The target is a bAvd-like domain-containing protein from unclassified Candidatus Sulfopaludibacter.

Target sequence: MAETPVVVQKAYEFNVWMIQKAGSFPKSYRFSIGDRLVDGVLEILMKLVDAAYSRDKERLLMEVNAMLNRLRFLLRLAKDLKLLQIESYGYAAENVEEIGRMVGGWRKSAAGAR

Starting minibinder sequence: SEEERERESWYRKLRRLAEHLLEKFGASEEEISKKLAEFDKIMKENGVVNSKFIDKAIDFIKEIFSNR

Co-folded model of the target and the binder:
């Protein structure tokens, strides 16, 4: 079994941070945007793990890109609603962009090896 | 109650992650069932979503991830 890809470790660390952050949201937002944020990061992590253990990596990584796009929107909404302070939003946005860059590189590598 | 519904929602998400990781890391169906029962027992002690609830779930998942 190959070593866990760096992007999976990064997504895991980001998941921990997001779950803790969303858990601190006011109750009225935890069931709405908090729930959506947690679903988003969990799905991304699970899909990246799937890609690490699948031969059909390109399709799975395309789905991750779509999930990252939705997450970008949700993060902007959370900032606009004052659920994420500007520093926290910046950290989250940087994590999403870093994961996106790694997925992009992984997709290119997987497409070449087809 | 609304608190119980919220707790159940977060519990299901974290349980699903734990189950997914165990499956992908090669655990047998029996091992998965045993681990999830352990998760359920640990999480039963917390009735609301708070830092203790989250920390316990994360510690459990971290151990799964570390032992892959």
């Amino acid at each position: 079994m190959a070593e866990t890809p760096v992007v999976v470790q990064k997504a895991y660390e980001f998941n921990v941070w997001m779950i803790q952050k969303a858990g601190s949201f006011p109750k009225s937002y935890r069931f709405s945007i908090g729930d959506r944020l947690v679903d988003g990061v969990l799905e991304i992590l699970m899909k990246l793990v799937d890609a690490a253990y699948s031969r059909d990596k390109e399709r799975l990584l395309m789905e991750v890109n779509a999930m990252l796009n939705r997450l970008r929107f949700l993060l902007r909404l959370a900032k606009d609603l004052k659920l994420l302070q500007i520093e926290s939003y910046g950290y989250a946005a940087e994590n999403v962009e870093e994961i996106g860059r790694m997925v992009g590189g992984w997709r290119k590598s997987a497409a070449g090896a087809r | 109650s609304e608190e119980e519904r919220e707790r159940e929602s977060w519990y299901r998400k974290l349980r699903r992650l734990a189950e997914h990781l165990l499956e992908k890391f090669g655990a047998s169906e029996e091992e998965i069932s045993k681990k999830l029962a352990e998760f359920d027992k640990i999480m039963k002690e917390n009735g609301v979503v708070n830092s203790k609830f989250i920390d316990k779930a994360i510690d459990f998942i971290k151990e799964i991830f570390s032992n892959r």

However plausible they seem, the structures and binding effects described here are computed predictions, not measurements.

The binder's H20 rests against the target's M46 and hydrogen-bonds to its backbone and to D50. What is the verdict on H20K? It is predicted to be highly detrimental, so the starting design remains the baseline, the best so far. No reliable bound arrangement emerges, which suggests that a flexible lysine cannot replace the ring's fit and hydrogen-bond geometry.

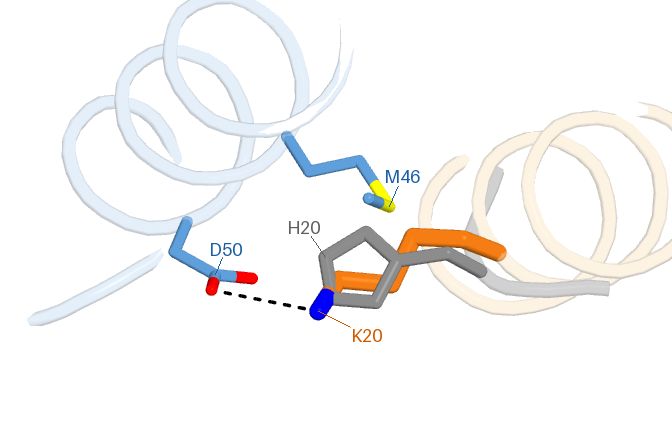
H20K beside the target's M46 and D50, with the old side chain gray, the new one orange and target residues blue. Throughout, dashed lines are the polar contacts of just the one model drawn; a bond that most other predictions lack is treated as absent in the text.

The binder's K13 forms salt bridges with the target's D35 and D39 and touches L42. True or false: K13H strengthens binding? False; predicted binding is essentially unchanged, and lysine stays. Histidine hydrogen-bonds to the same aspartates, and the binder's R16 gains a salt bridge to D39, which may offset the lost charge pairing.

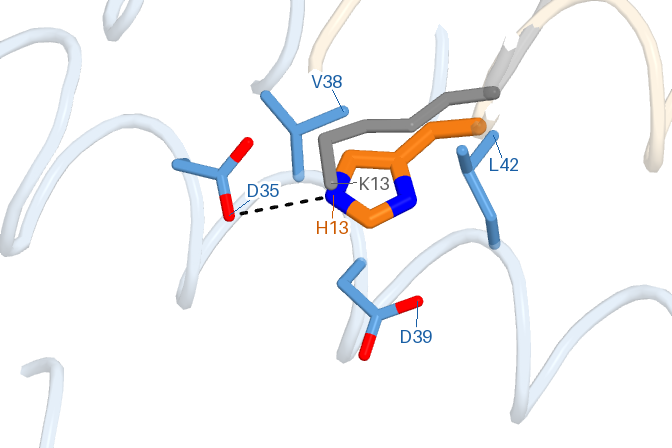
K13H with the target's D35, V38, D39 and L42.

The binder's R16 pairs with the target's E43 and lies against M46. What consequence does R16L have? Predicted binding becomes weaker, and the mutation is dropped. Leucine keeps the M46 contact but loses the salt bridge, so a positive charge probably suits this acidic neighborhood.

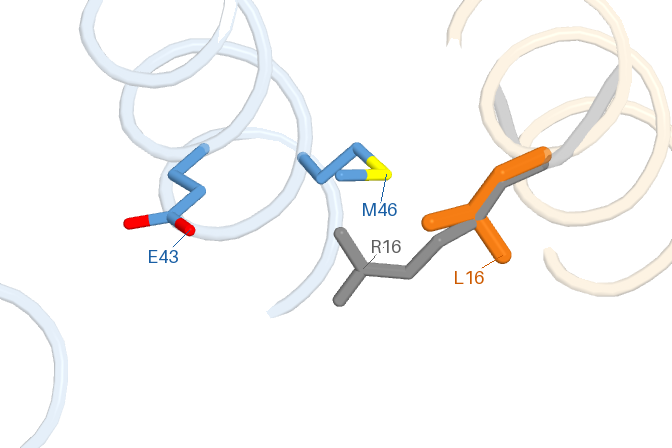
R16L with the target's E43 and M46.

The binder's E6 leans on the target's R30 and F31, forming a salt bridge with R30. Does E6Y leave affinity intact? No, computed affinity drops, and glutamate stays. Tyrosine touches the same residues and hydrogen-bonds to the backbone of the target's A22, but this apparently does not repay the lost salt bridge.

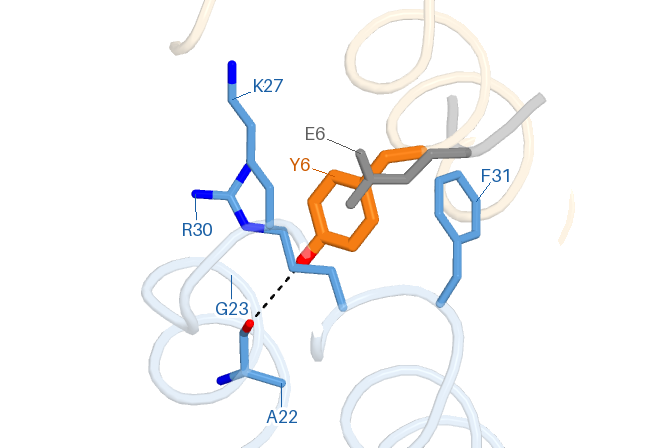
E6Y with the target's A22, G23, K27, R30 and F31.

On the binder's third helix, I58 sits against the target's V16 and Q20. If we make I58W, do we lose affinity? Yes, modelled affinity falls, and the baseline holds. Tryptophan reaches the target's Y12, N15, V16 and I19, but the binder's L17 and F65 lose touch with the target's L42 and Q9, respectively. The bulky ring may nudge the rest of the interface out of place.

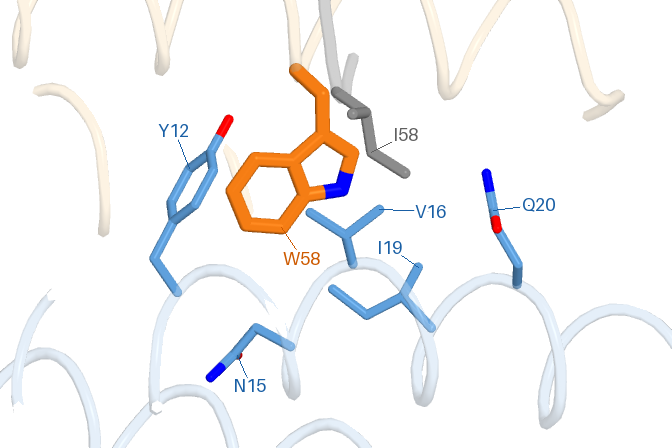
I58W with the target's Y12, N15, V16, I19 and Q20.

This round returns to the binder's K13, which bridges the target's D35 and D39. Does K13R weaken the interaction? Yes, the predicted interaction is far weaker, and the mutation is discarded. The binder can no longer be placed with confidence. Since the charge is preserved, arginine's larger head is the likely problem.

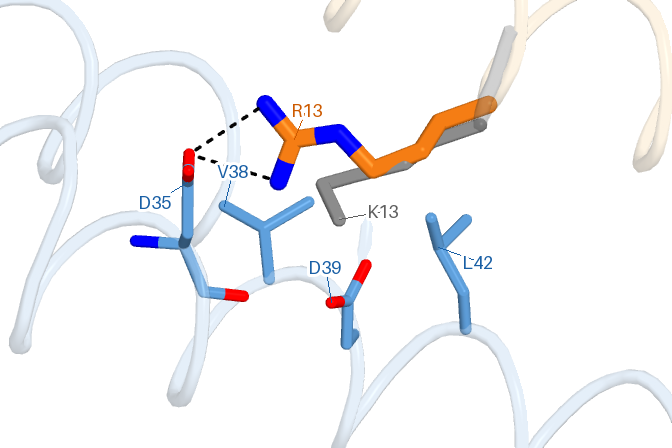
K13R with the target's D35, V38, D39 and L42.

K62, on the binder's third helix, only grazes the target's Y12. What is the verdict on K62D? It is predicted to be beneficial, and it joins the baseline. Aspartate hydrogen-bonds to Y12 through both side chain and backbone. A short acceptor seems to suit the tyrosine hydroxyl better than a long, mobile lysine does.

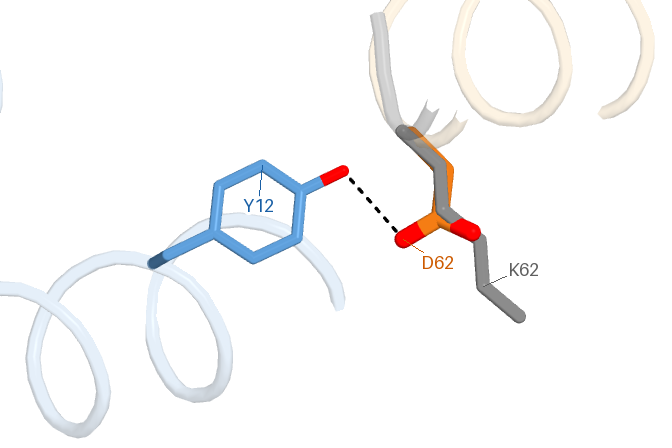
K62D with the target's Y12.

L21, on the binder's first helix, just brushes the target's V49. True or false: L21F strengthens binding? True, predicted binding improves, and the baseline now carries L21F/K62D. Phenylalanine settles against the target's Y12, L45 and V49, probably filling a hydrophobic space that leucine leaves open. The binder's R68 also recovers the contacts it makes with the target's T4 in the starting design.

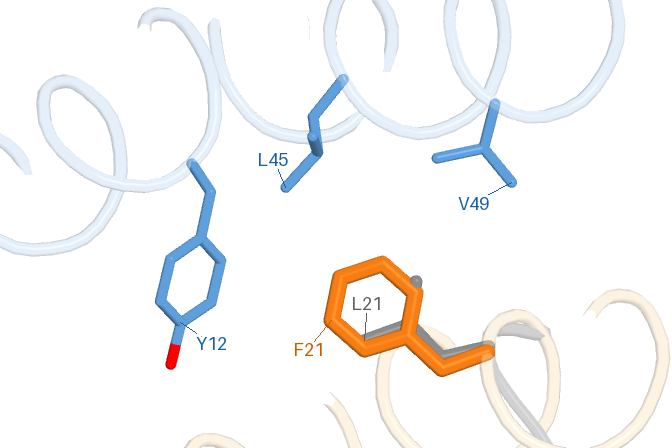
L21F with the target's Y12, L45 and V49.

F53, on the binder's third helix, has no lasting contact with the target. What does F53L do to binding? It becomes much weaker in the prediction, so phenylalanine stays. Leucine does not engage the target either, and the neighboring I54 loses its hold on the target's Q20 and G23. F53 may brace the binder's own fold and so position this helix.

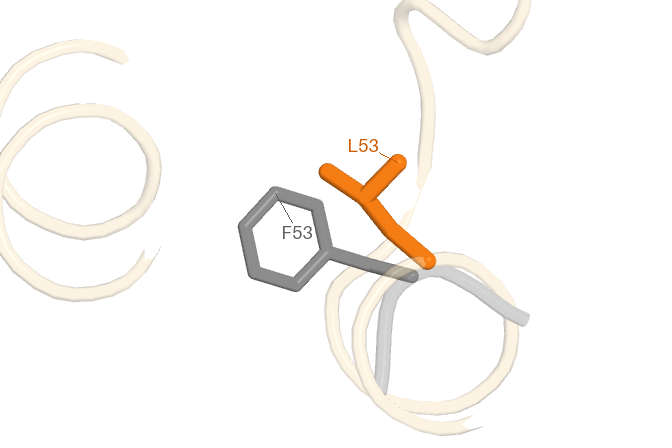
F53L, with no target residue near enough to be drawn.

V49, in a loop of the binder, lightly touches the target's R30. Does V49Y leave affinity intact? No, predicted affinity drops, and the baseline is unchanged. Tyrosine finds no stable partner on the target. The binder's W10 gains a hydrogen bond to the target's D35, while its R16 and I54 slip off the target's M46 and Q20, respectively, hinting at an indirect shift in the pose.

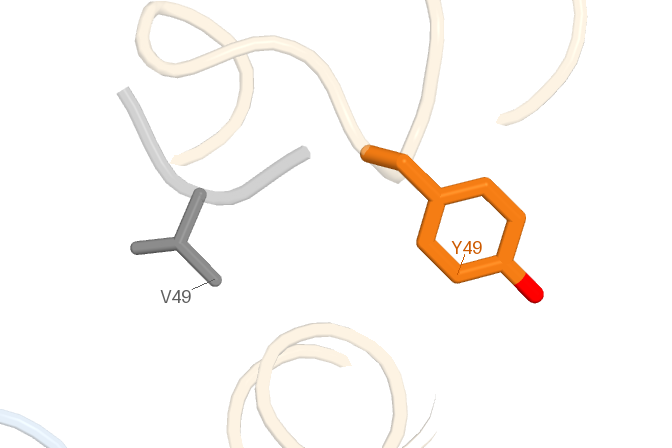
V49Y, with the old binder laid onto the new pose and no target residue near enough to be drawn.

F65, on the binder's third helix, nestles against the target's V8, Q9 and Y12. If we make F65L, do we lose affinity? Yes, computed affinity falls sharply, and the mutation is rejected. No dependable complex is predicted, perhaps because leucine is too small to cover the surface that the ring spans.

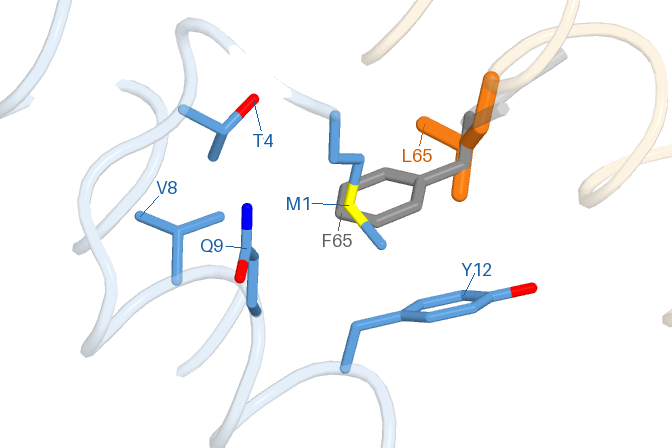
F65L with the target's M1, T4, V8, Q9 and Y12.

L17, on the binder's first helix, meets the target's hydrophobic L42, L45 and M46. Does L17I weaken the interaction? Yes, the modelled interaction weakens greatly, so leucine stays. Isoleucine touches the same residues, and the binder's L14 even gains contact with the target's I19, so the contacts do not explain the loss. Branching close to the backbone may fit this helical site poorly.

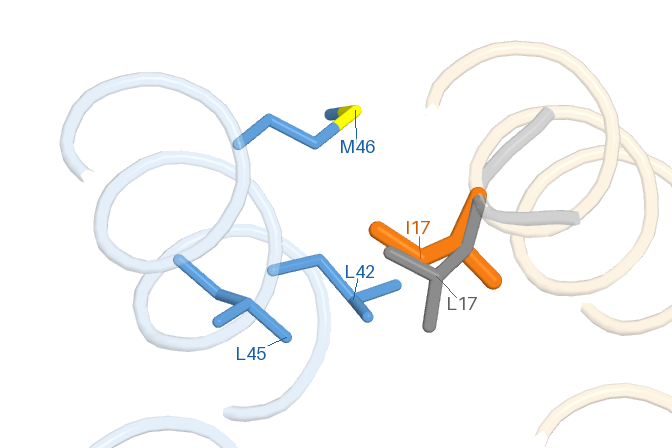
L17I with the target's L42, L45 and M46.

In the L21F/K62D baseline, the binder's K13 still pairs with the target's D35 and D39 and touches L42. What is the verdict on K13R here? Again it is predicted to be highly detrimental and is dropped. Arginine keeps the salt bridges and touches the target's V38 and L42, but the binder's S9, L17 and F21 lose contact with the target's D35, M46 and V49, respectively. This is consistent with crowding by the larger side chain.

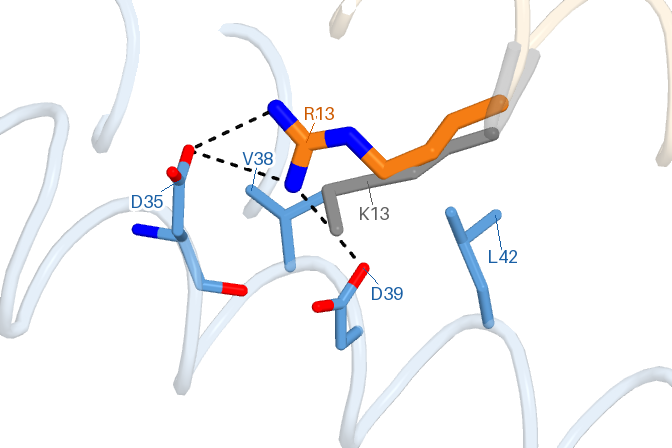
K13R beside the target's D35, V38, D39 and L42.

The binder's R16 now simply rests on the target's M46. True or false: R16M strengthens binding? False; predicted binding gets weaker, and arginine stays. Methionine also touches M46, so the contacts offer no explanation. As with leucine, losing positive charge near an acidic surface may matter, even without a steady salt bridge.

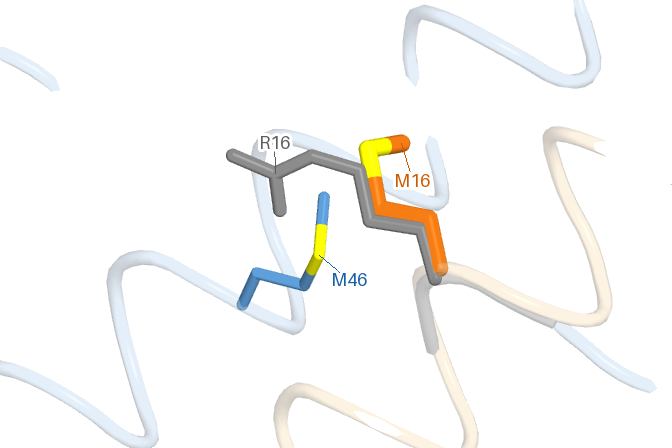
R16M with the target's M46.

The binder's F21 lies among the target's Y12, L45 and V49. What consequence does F21V have? Predicted binding becomes far weaker, and phenylalanine is kept. Valine makes no sustained contact, while the binder's I54 leaves the target's G23 and its F65 leaves the target's V8 and Q9. Together with the result for leucine, this suggests that the position needs a large ring's reach.

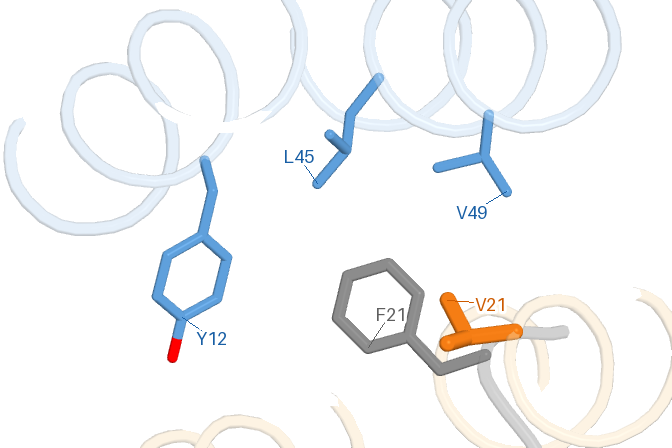
F21V with the target's Y12, L45 and V49.

F25, on the binder's first helix, presses against the target's Y53. Does F25M leave affinity intact? No, computed affinity drops steeply, and the baseline stands. Methionine gains no steady hold, and the binder's R68 loses the target's T4, although its I54 picks up the target's I19. Contact between aromatic rings probably secures this edge of the interface.

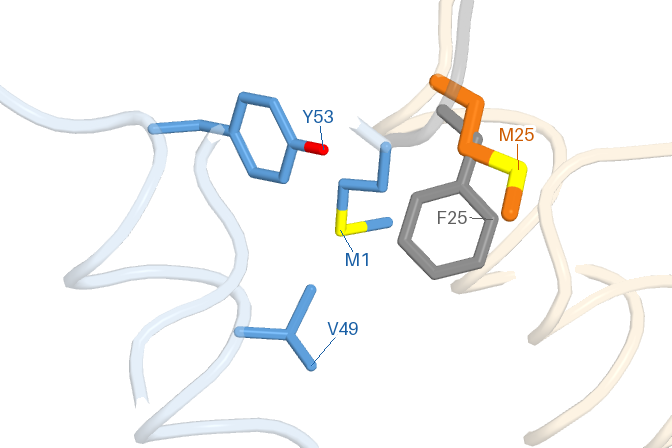
F25M with the target's M1, V49 and Y53.

The best design overall is L21F/K62D, which has a confidently modelled interface and is predicted to bind far better than the start.

Final sequence: SEEERERESWYRKLRRLAEHFLEKFGASEEEISKKLAEFDKIMKENGVVNSKFIDKAIDFIDEIFSNR

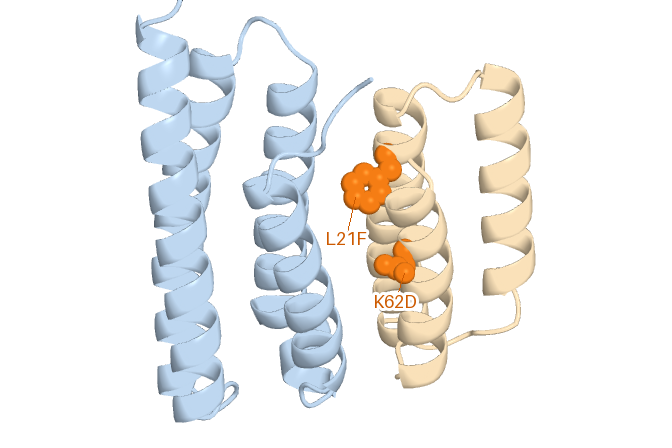
The whole final complex, with the target pale blue, the binder pale orange and the L21F/K62D side chains as orange spheres.

The predictions favor a binder that presents hydrophobic side chains along its first and third helices. These include leucine at 17 for the target's L42, L45 and M46, and phenylalanines at 21, 25 and 65 for the surfaces around the target's L45, Y53 and Y12. The binder's W10 and I54, neither of which is varied, join I58 in covering the target's V16 to G23 stretch.

Around this core, the favored polar residues are glutamate at 6 for the target's R30, lysine or histidine at 13 for D35 and D39, arginine at 16 near M46 and E43, histidine at 20 for M46 and D50, and aspartate at 62 for Y12.

The predictions disfavor replacing the binder's phenylalanines with smaller side chains, even at 53 outside the interface, adding bulk at 49 or 58, and removing the charge at 6 or 16. They also warn against trusting chemical similarity, since K13R, L17I and H20K all look mild yet carry large predicted costs.